# An antibody Fv against the TFIIS central domain of Death-inducer obliterator 1

An aspartate in the middle of an acidic loop marked this site on the TFIIS central domain of mouse Death-inducer obliterator 1. Both chains of the starting antibody Fv converged on it.

Target sequence: IRQNIRRSLKEILWKRVNDSDDLIMTENEVGKIALHIEKEMFNLFQVTDNRYKSKYRSIMFNLKDPKNQGLFHRVLREEISLAKLVRMKPEELVSKELSMWTEKPTKSVIESRTKLLNESK

Starting Fv: VH: EVQLVESGAEVKKPGSSVKVSCKASGGTFRNSIFSWVRQAPGQGLEWMGRINLIPGVTRYAQKFQGRVTITADESTSTAYMELSSLRSEDTAVYYCARRISLGVIGYKQYWGQGTTVTVSS VL: QSALTQPASVSGSLGQSVTISCTGTSSNIGSGNYVSWYQQHPGKAPNLMIYDTTRASGVSNRFSGSKSGNTASLTISGLQAEDEADYYCSSHSSSGTRVFGGGTKLTVL

Predicted starting complex, target first:
Amino acid sequence: IRQNIRRSLKEILWKRVNDSDDLIMTENEVGKIALHIEKEMFNLFQVTDNRYKSKYRSIMFNLKDPKNQGLFHRVLREEISLAKLVRMKPEELVSKELSMWTEKPTKSVIESRTKLLNESK
Amino acid sequence: EVQLVESGAEVKKPGSSVKVSCKASGGTFRNSIFSWVRQAPGQGLEWMGRINLIPGVTRYAQKFQGRVTITADESTSTAYMELSSLRSEDTAVYYCARRISLGVIGYKQYWGQGTTVTVSS
Amino acid sequence: QSALTQPASVSGSLGQSVTISCTGTSSNIGSGNYVSWYQQHPGKAPNLMIYDTTRASGVSNRFSGSKSGNTASLTISGLQAEDEADYYCSSHSSSGTRVFGGGTKLTVL
Repeated sequence: IRQNIRRSLKEILWKRVNDSDDLIMTENEVGKIALHIEKEMFNLFQVTDNRYKSKYRSIMFNLKDPKNQGLFHRVLREEISLAKLVRMKPEELVSKELSMWTEKPTKSVIESRTKLLNESK
Repeated sequence: EVQLVESGAEVKKPGSSVKVSCKASGGTFRNSIFSWVRQAPGQGLEWMGRINLIPGVTRYAQKFQGRVTITADESTSTAYMELSSLRSEDTAVYYCARRISLGVIGYKQYWGQGTTVTVSS
Repeated sequence: QSALTQPASVSGSLGQSVTISCTGTSSNIGSGNYVSWYQQHPGKAPNLMIYDTTRASGVSNRFSGSKSGNTASLTISGLQAEDEADYYCSSHSSSGTRVFGGGTKLTVL
């Protein structure tokens, strides 16, 4: 079940990247973020019970929502801690509520994107 | 030092087509989104469309659907915008704009100097 | 016919603050779409100033963006002569396209 959830998260996020005009990411980079989201959900509950599944459905619904441009952007840019993401209440996932959760990208994200820029000749 | 150099000014007759080029330097070309924005004399900015090079996906503003084609050639590091069935109201400065994958932190967008296209009978 | 409405002009004196509004609908700004702000000096390409509520790299902290309901606002404090320019808001649509507001000419007196 955990692998299926990782795959579904990646598919949704990848679709949002392809539909955006301001996200430049590879499918592999998106897959790493999807993996991290699932790991944080599992870390929160330690089992794949109904609480885990309910959190997954809540996050998936808001990542798929075409009227919610803020959540998938902040998730893909790592402007929301993925540990905090999985703890957010459903009403906090709405785009207008997201500014209070926004934070700087991790050092790892910064270093990866700097390397991509420096690959220019 | 990312730079965008657009092709020179053009004078066109109604009913013809124009193809504007945007040669990019700096950064990895494929890791880019190229957007085209035009501005008629004394008027505001008008978004025409974009191409996200990693997936190869284009999107066009509804107004230009069917008349605009946005492409890119990685071998020459050049993006193109072609507008067909030109009318006098297509007289404008045409800008290319480029985002590179490190735009998340300290978001940055690079612009060409614009290409003047004049459509007159 | 822009979906985003801006005042045609605003003015302010050196050292004062001004606010430029950008009013959309429940289907763009009101649905939480990111609003960006661009500055354009005469004869030059636009320059990104604000992405949603974050200043672009190299942009003075005199520029700030905010959003409430269907309206986004750009505030420029401590007005300087070089702030005289046209300012555009922009929002991403749910269909993956982008629109600009009609633009606001800022005059510094």

That aspartate, Asp21, formed a salt bridge with VL Arg98 and lay against VH Ile33, VH Arg50 and VL His92. Binder residues carry VH or VL throughout, and unlabelled residues belong to the target. Numbering runs sequentially along each chain.

All structures and changes in binding came from computation, not measurement. Each variant was made from, and compared with, the best design so far, called the parent.

## VL glycine 32 to aspartate and VL histidine 92 to tyrosine

The binder bearing these edits was predicted to perform like the parent, which was retained. VL Asp32 formed a salt bridge with Arg74, while VL Tyr92 left Asp21 to hydrogen-bond with His73. Gains and losses may have cancelled.

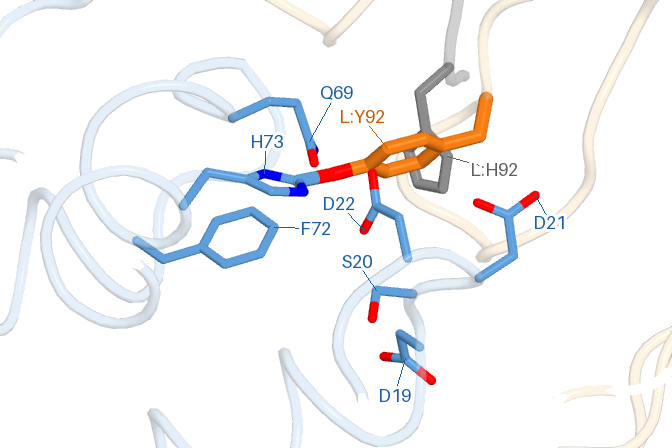
VL histidine 92 (gray) to tyrosine (orange), with target residues including Asp21 and His73 in blue. Throughout, dashed lines are the polar contacts of just the one model drawn; the text follows the consensus of the predictions, so the two can differ.

## VH arginine 99 to tyrosine

When tyrosine was placed at this CDR-H3 position, predicted binding went up, and the variant became the parent. Both side chains lay against Asp22 and Ile24, so the contacts did not explain the gain. A rigid ring may have fitted that partly nonpolar surface better than a flexible, charged chain.

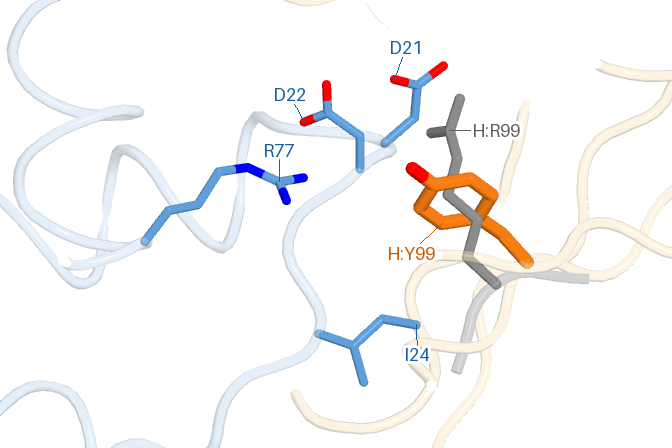
VH arginine 99 to tyrosine, beside Asp22, Ile24 and Arg77.

## VH asparagine 31 to arginine, VH proline 55 to asparagine and VH isoleucine 105 to arginine

According to the prediction, these edits made the binder worse at holding the target. VH Arg31 paired with Glu29 and VH Arg105 reached Val109, Ser112 and Arg113, but VH Asn55 traded packing against Trp14 and Asn18 for a hydrogen bond to Asn18. The lost packing may have outweighed the additions.

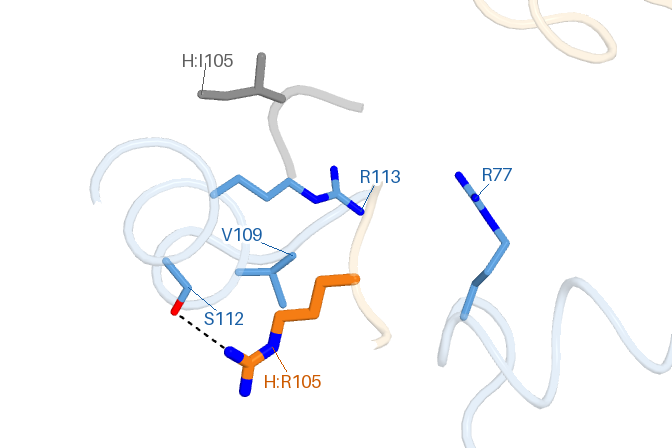
VH isoleucine 105 to arginine near Val109, Ser112 and Arg113, with the parent overlaid on the new pose.

## VH proline 55 to isoleucine, VL serine 31 to glycine and VL glycine 96 to threonine

With these swapped in, the Fv ended up a far weaker predicted binder. In the parent, VH Pro55 had met Trp14 and Asn18, VL Ser31 had hydrogen-bonded to the Lys67 backbone, and VL Gly96 had grazed Asp19. The variant could not be placed reliably on the target, leaving the cause unresolved.

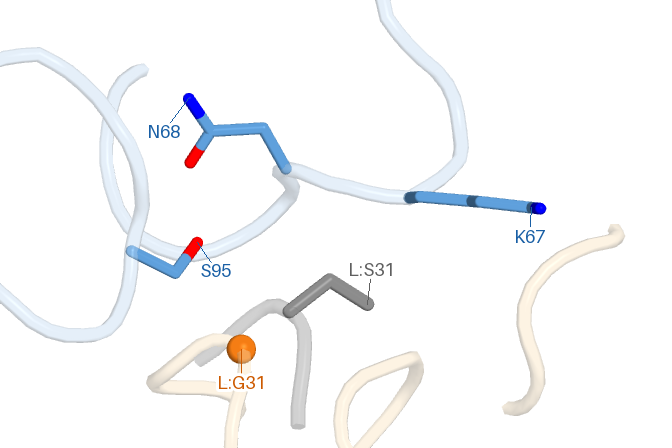
VL serine 31 to glycine, beside Lys67, Asn68 and Ser95.

## VH isoleucine 54 to tryptophan, VH arginine 59 to lysine and VH tyrosine 99 to arginine

Modelled binding deteriorated sharply after these edits. VH Trp54 exchanged Met25 for Trp14, VH Lys59 lost the salt bridge to Asp19, and VH Arg99 kept Asp22 but not Ile24. Undoing the favorable tyrosine probably contributed, although its share could not be separated.

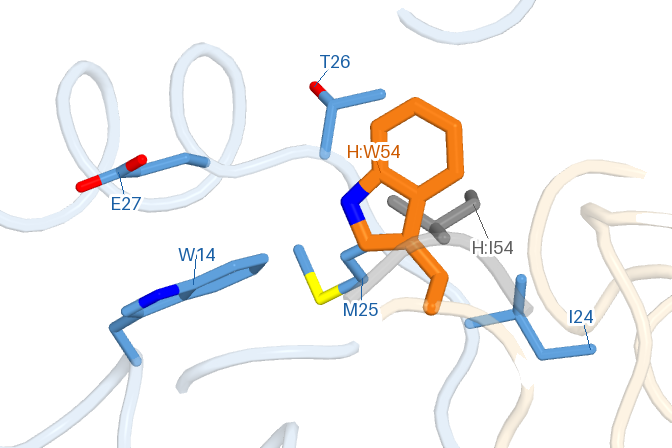
VH isoleucine 54 to tryptophan, beside Trp14, Met25 and Thr26.

## VL glycine 96 to serine

The binder bearing this CDR-L3 serine underperformed the parent in the prediction. It pressed against Asp19, which glycine had only brushed, while VH Ile54 lost Met25, VH Pro55 lost Trp14 and VH Tyr99 lost Asp22. Even a small side chain here may have disturbed the seating of the acidic loop.

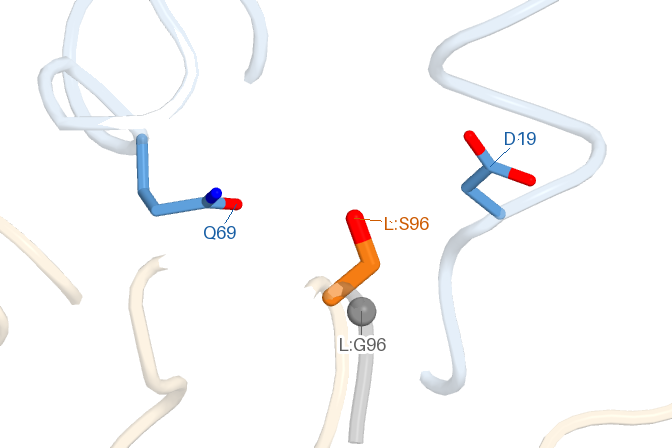
VL glycine 96 to serine, beside Asp19 and Gln69.

## VH arginine 59 to asparagine

When this CDR-H2 edit was applied, computed binding stayed about flat, and the parent was kept. The shorter, neutral asparagine scarcely reached Asp19, so the salt bridge disappeared. Either that ion pair was worth little, as is common where water competes, or new contacts elsewhere compensated.

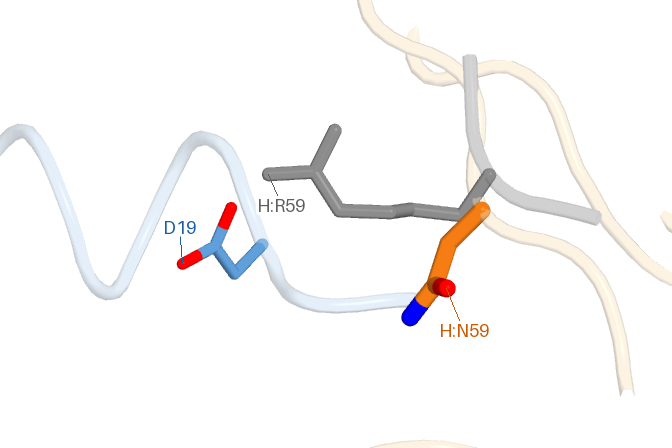
VH arginine 59 to asparagine, beside Asp19.

## VH proline 55 to asparagine

According to the prediction, this edit alone loosened the binder's hold. Asparagine hydrogen-bonded to Asn18 but surrendered the proline's packing against Trp14 and Asn18, and neighboring CDR-H2 contacts to Val17 and Met25 were lost. Proline both stiffens a loop and stacks well on aromatic rings, and a polar amide probably replaced neither function.

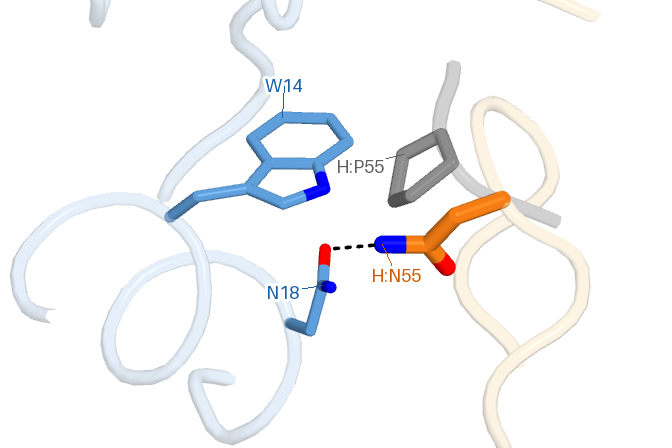
VH proline 55 to asparagine, beside Trp14 and Asn18.

## VH isoleucine 54 to tyrosine, VH serine 101 to isoleucine and VH tyrosine 107 to histidine

Swapping these in left a much weaker binder in the model. VH Ile101 gained packing against Leu117, but VH Tyr54 only skimmed Met25 and Thr26, and VH His107 nearly lost Arg77. A poorly fitting ring in CDR-H2, a smaller ring beside Arg77, or both could have been responsible.

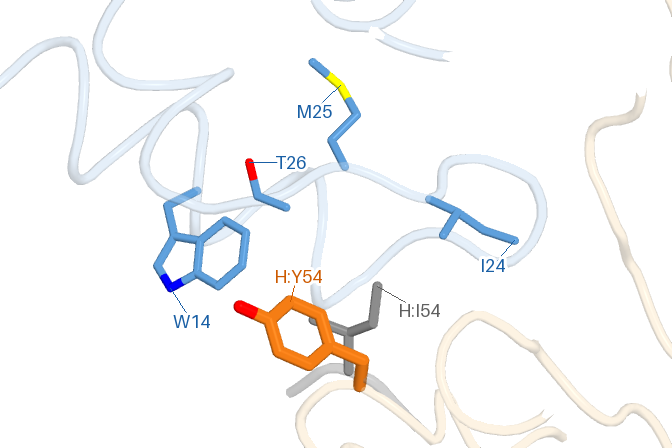
VH isoleucine 54 to tyrosine, beside Trp14, Met25 and Thr26.

## VH threonine 28 to serine, VH asparagine 31 to arginine and VL tyrosine 34 to proline

Predicted binding improved after these edits, and all were carried forward. VH Arg31 formed a salt bridge with Glu29, where asparagine had hardly engaged the target. VL Pro34 kept His73 but gave up Arg74, Arg77 and Glu79, and nearby VL Ser31 gained a backbone hydrogen bond with Gln69. VH position 28 made no lasting contact either way. Charge pairing or a reshaped CDR-L1 could account for the gain.

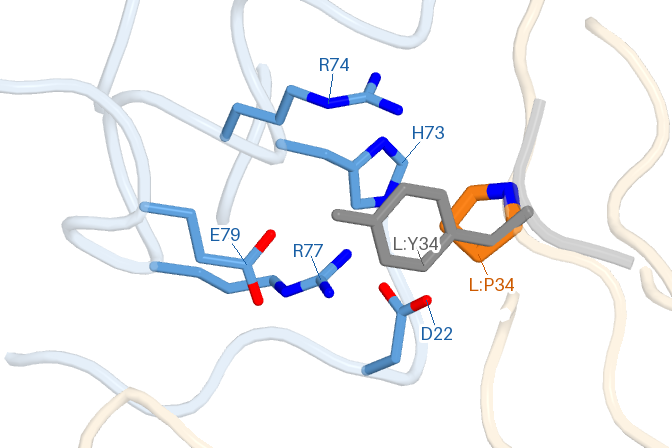
VL tyrosine 34 to proline, beside His73, Arg74, Arg77 and Glu79.

## VH isoleucine 33 to histidine and VL glycine 32 to serine

The binder bearing this pair was predicted to underperform the parent. VH His33 kept Asp21 and Ile24 and added a hydrogen bond to the Asp21 backbone, while VL Ser32 settled against Ser95. However, CDR-H2 lost contacts with Asn18, Asp19 and Met25, suggesting that the local gains cost fit elsewhere.

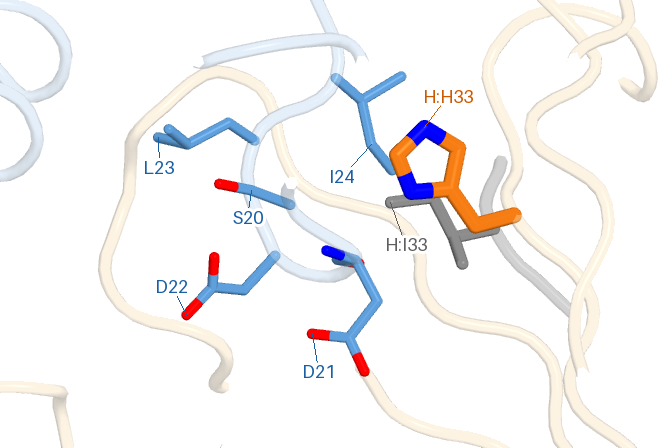
VH isoleucine 33 to histidine, beside Asp21, Asp22 and Ile24.

## VH serine 101 to alanine, VH isoleucine 105 to arginine and VL serine 93 to threonine

When these edits were applied, predicted binding stayed level, and the parent stood. VH Ala101 rested against Ile24, VH Arg105 newly engaged Arg77 and the backbones of Glu78 and Glu103, and VL position 93 remained without a steady partner. Ordering and desolvating a long arginine may have cost what its contacts earned.

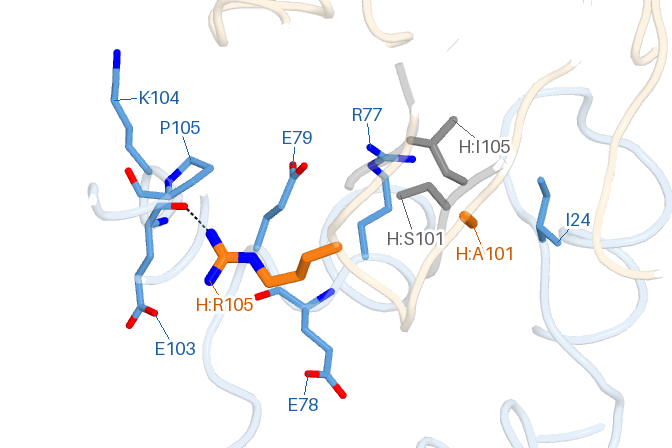
VH isoleucine 105 to arginine and VH serine 101 to alanine near Ile24, Arg77, Glu78 and Glu103, with the parent overlaid on the new pose.

## VH arginine 31 to tyrosine, VH isoleucine 54 to valine and VL glycine 96 to serine

The prediction made this variant worse at holding the target. VH Tyr31 spread over Ile24, Thr26, Leu117 and Ser120 but forfeited the Glu29 salt bridge, and the shorter VH Val54 drew back from Met25 and Thr26. VL Ser96 hydrogen-bonded to the Asp19 backbone but had already been unfavorable alone. Each edit could have contributed.

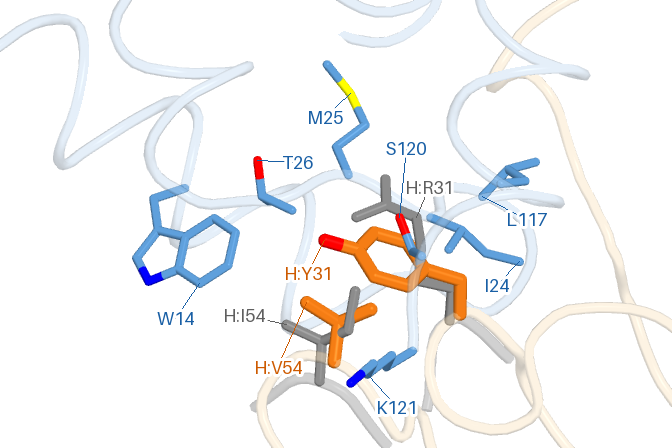
VH arginine 31 to tyrosine and VH isoleucine 54 to valine, beside Ile24, Met25, Thr26 and Leu117.

## VH serine 28 to tyrosine

With tyrosine swapped in, the Fv was expected to bind much like the parent, which was kept. This previously disengaged CDR-H1 position now lay against Ser120 and hydrogen-bonded to it through its own backbone. Ser120 lies at the end of the target chain, where mobility may make contacts worth little.

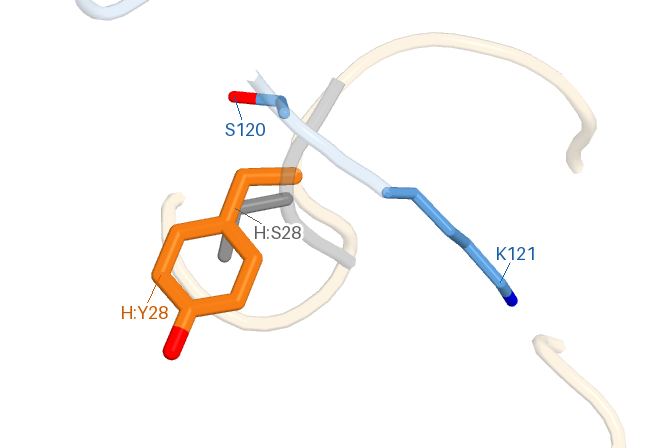
VH serine 28 to tyrosine, beside Ser120 and Lys121.

## VL glycine 32 to tyrosine

Computed binding deteriorated after this CDR-L1 edit. Glycine had grazed Gln69, Gly70 and Ser95, whereas tyrosine lay against Ser95 and Lys96. Meanwhile, VL Ser31 lost its packing with Lys67, and VH Arg50 its hydrogen bond to Asp19. The bulky ring may have nudged the Fv out of register.

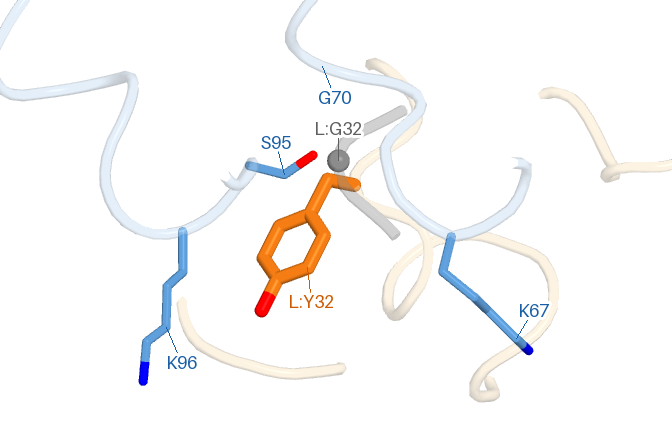
VL glycine 32 to tyrosine, beside Lys67, Ser95 and Lys96.

## VH serine 101 to alanine and VL histidine 92 to glutamine

The binder bearing both edits outperformed the parent in the prediction and replaced it. Where histidine had only brushed the acidic loop, VL Gln92 hydrogen-bonded to the backbones of Asp19 and Asp21 and nestled against Ser20 and Asp21. VH Ala101 made no lasting contact. A flexible amide suits exposed backbone, making glutamine a plausible source of the gain, although neither edit was tested alone.

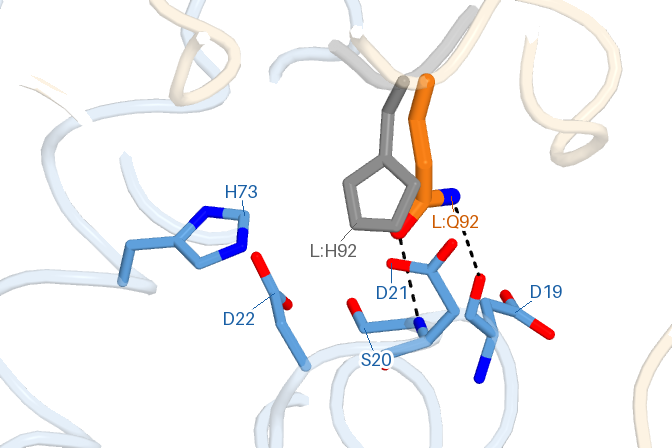
VL histidine 92 to glutamine, beside Asp19, Ser20 and Asp21.

## VH arginine 31 to asparagine, VL serine 31 to glycine and VL glutamine 92 to arginine

When these edits were applied, predicted binding fell steeply. VL Arg92 formed salt bridges with Asp21 and Asp22 but lost the glutamine's hydrogen bonds to the loop backbone. VH Asn31 left Glu29 for Leu116, Leu117 and Ser120, and VL Gly31 lost Lys67. Complementary charge at the loop apparently could not offset these changes.

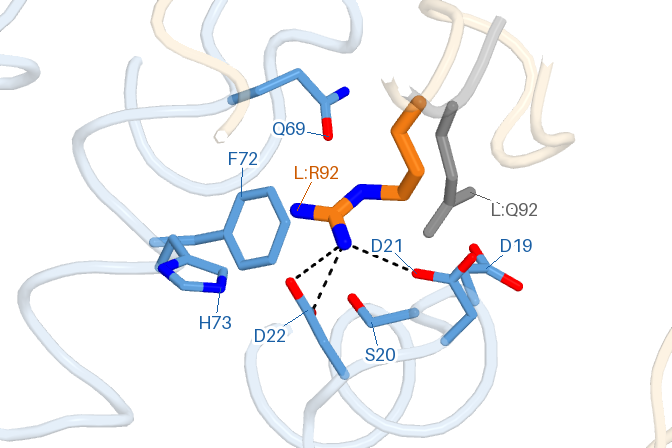
VL glutamine 92 to arginine, beside Asp19, Asp21 and Asp22.

## VH leucine 102 to methionine and VL proline 34 to asparagine

According to the prediction, this pair left the binder no better or worse at holding the target, and it was not adopted. VL Asn34 replaced packing against His73 with hydrogen bonds to Asp22 and His73, while VH Met102 largely lost the leucine's contact with Arg113 and Leu117. The effects may have balanced.

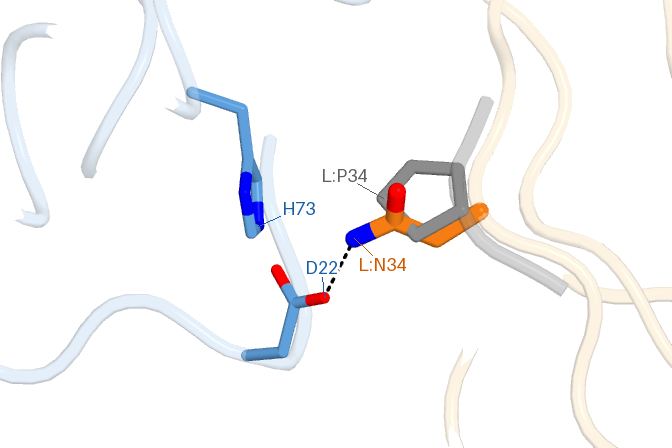
VL proline 34 to asparagine, beside Asp22 and His73.

## VH tyrosine 99 to arginine, VL serine 31 to glycine and VL arginine 98 to tryptophan

Swapping these in gave a far weaker predicted binder with a shifted pose. VH Arg99 turned to Asp21, abandoning Asp22, Ile24 and Arg77. VL Trp98 hydrogen-bonded to Asp21 but could not pair with its charge, and VL Gly31 moved its backbone bond from Gln69 to Lys67. Altering the loop's partners on both chains probably unseated it.

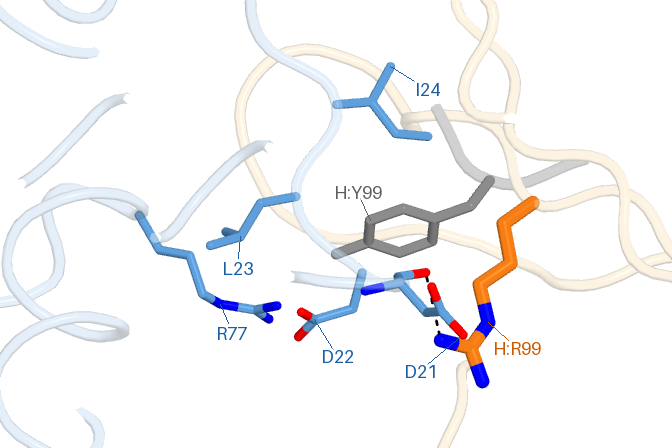
VH tyrosine 99 to arginine, beside Asp21, Asp22, Ile24 and Arg77.

## The final design and the target's preferences

The best design combined VH threonine 28 to serine, VH asparagine 31 to arginine, VH arginine 99 to tyrosine, VH serine 101 to alanine, VL tyrosine 34 to proline and VL histidine 92 to glutamine. It was predicted to bind far better than the starting Fv, with moderate confidence in the modelled interface.

Final Fv: VH: EVQLVESGAEVKKPGSSVKVSCKASGGSFRRSIFSWVRQAPGQGLEWMGRINLIPGVTRYAQKFQGRVTITADESTSTAYMELSSLRSEDTAVYYCARYIALGVIGYKQYWGQGTTVTVSS VL: QSALTQPASVSGSLGQSVTISCTGTSSNIGSGNPVSWYQQHPGKAPNLMIYDTTRASGVSNRFSGSKSGNTASLTISGLQAEDEADYYCSSQSSSGTRVFGGGTKLTVL

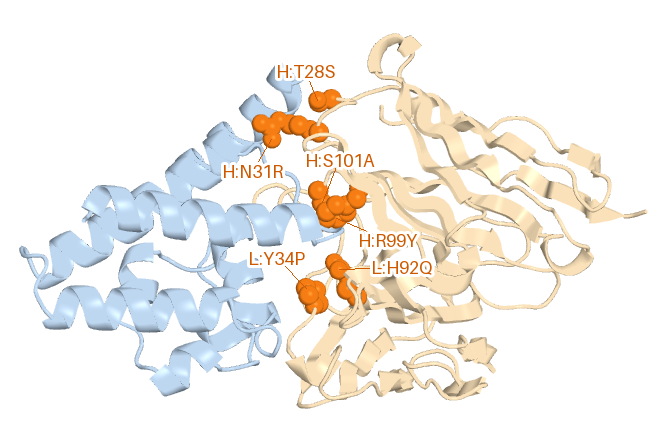
The final complex, with the target pale blue, the binder pale orange and side chains changed from the start as orange spheres.

The predictions favored a binder that recognized the acidic loop through its backbone and shape as well as its charge. VL Arg98 paired with Asp21, while VH Arg50, VH Asn52 and VL Gln92 hydrogen-bonded to the loop backbone. The clearest gain came from tyrosine over arginine at VH 99, whose ring finally spanned Asp22, Ile24 and Arg77. Beside the loop, the predictions favored compact nonpolar residues: VH Pro55 against Trp14 and VH Ile54 against Met25 and Thr26. Support for that isoleucine, for arginine at VH 31 facing Glu29 and for a neutral amide at VL 92 came only from combined edits.

The predictions disfavored a side chain at VL 96, a large ring at VL 32 and asparagine at VH 55. Every combination containing an aromatic residue at VH 54 or glycine at VL 31 fared far worse. New salt bridges and hydrogen bonds did not reliably improve predicted binding, particularly when CDR-H2 lost its packing around Trp14, Asn18 and Met25.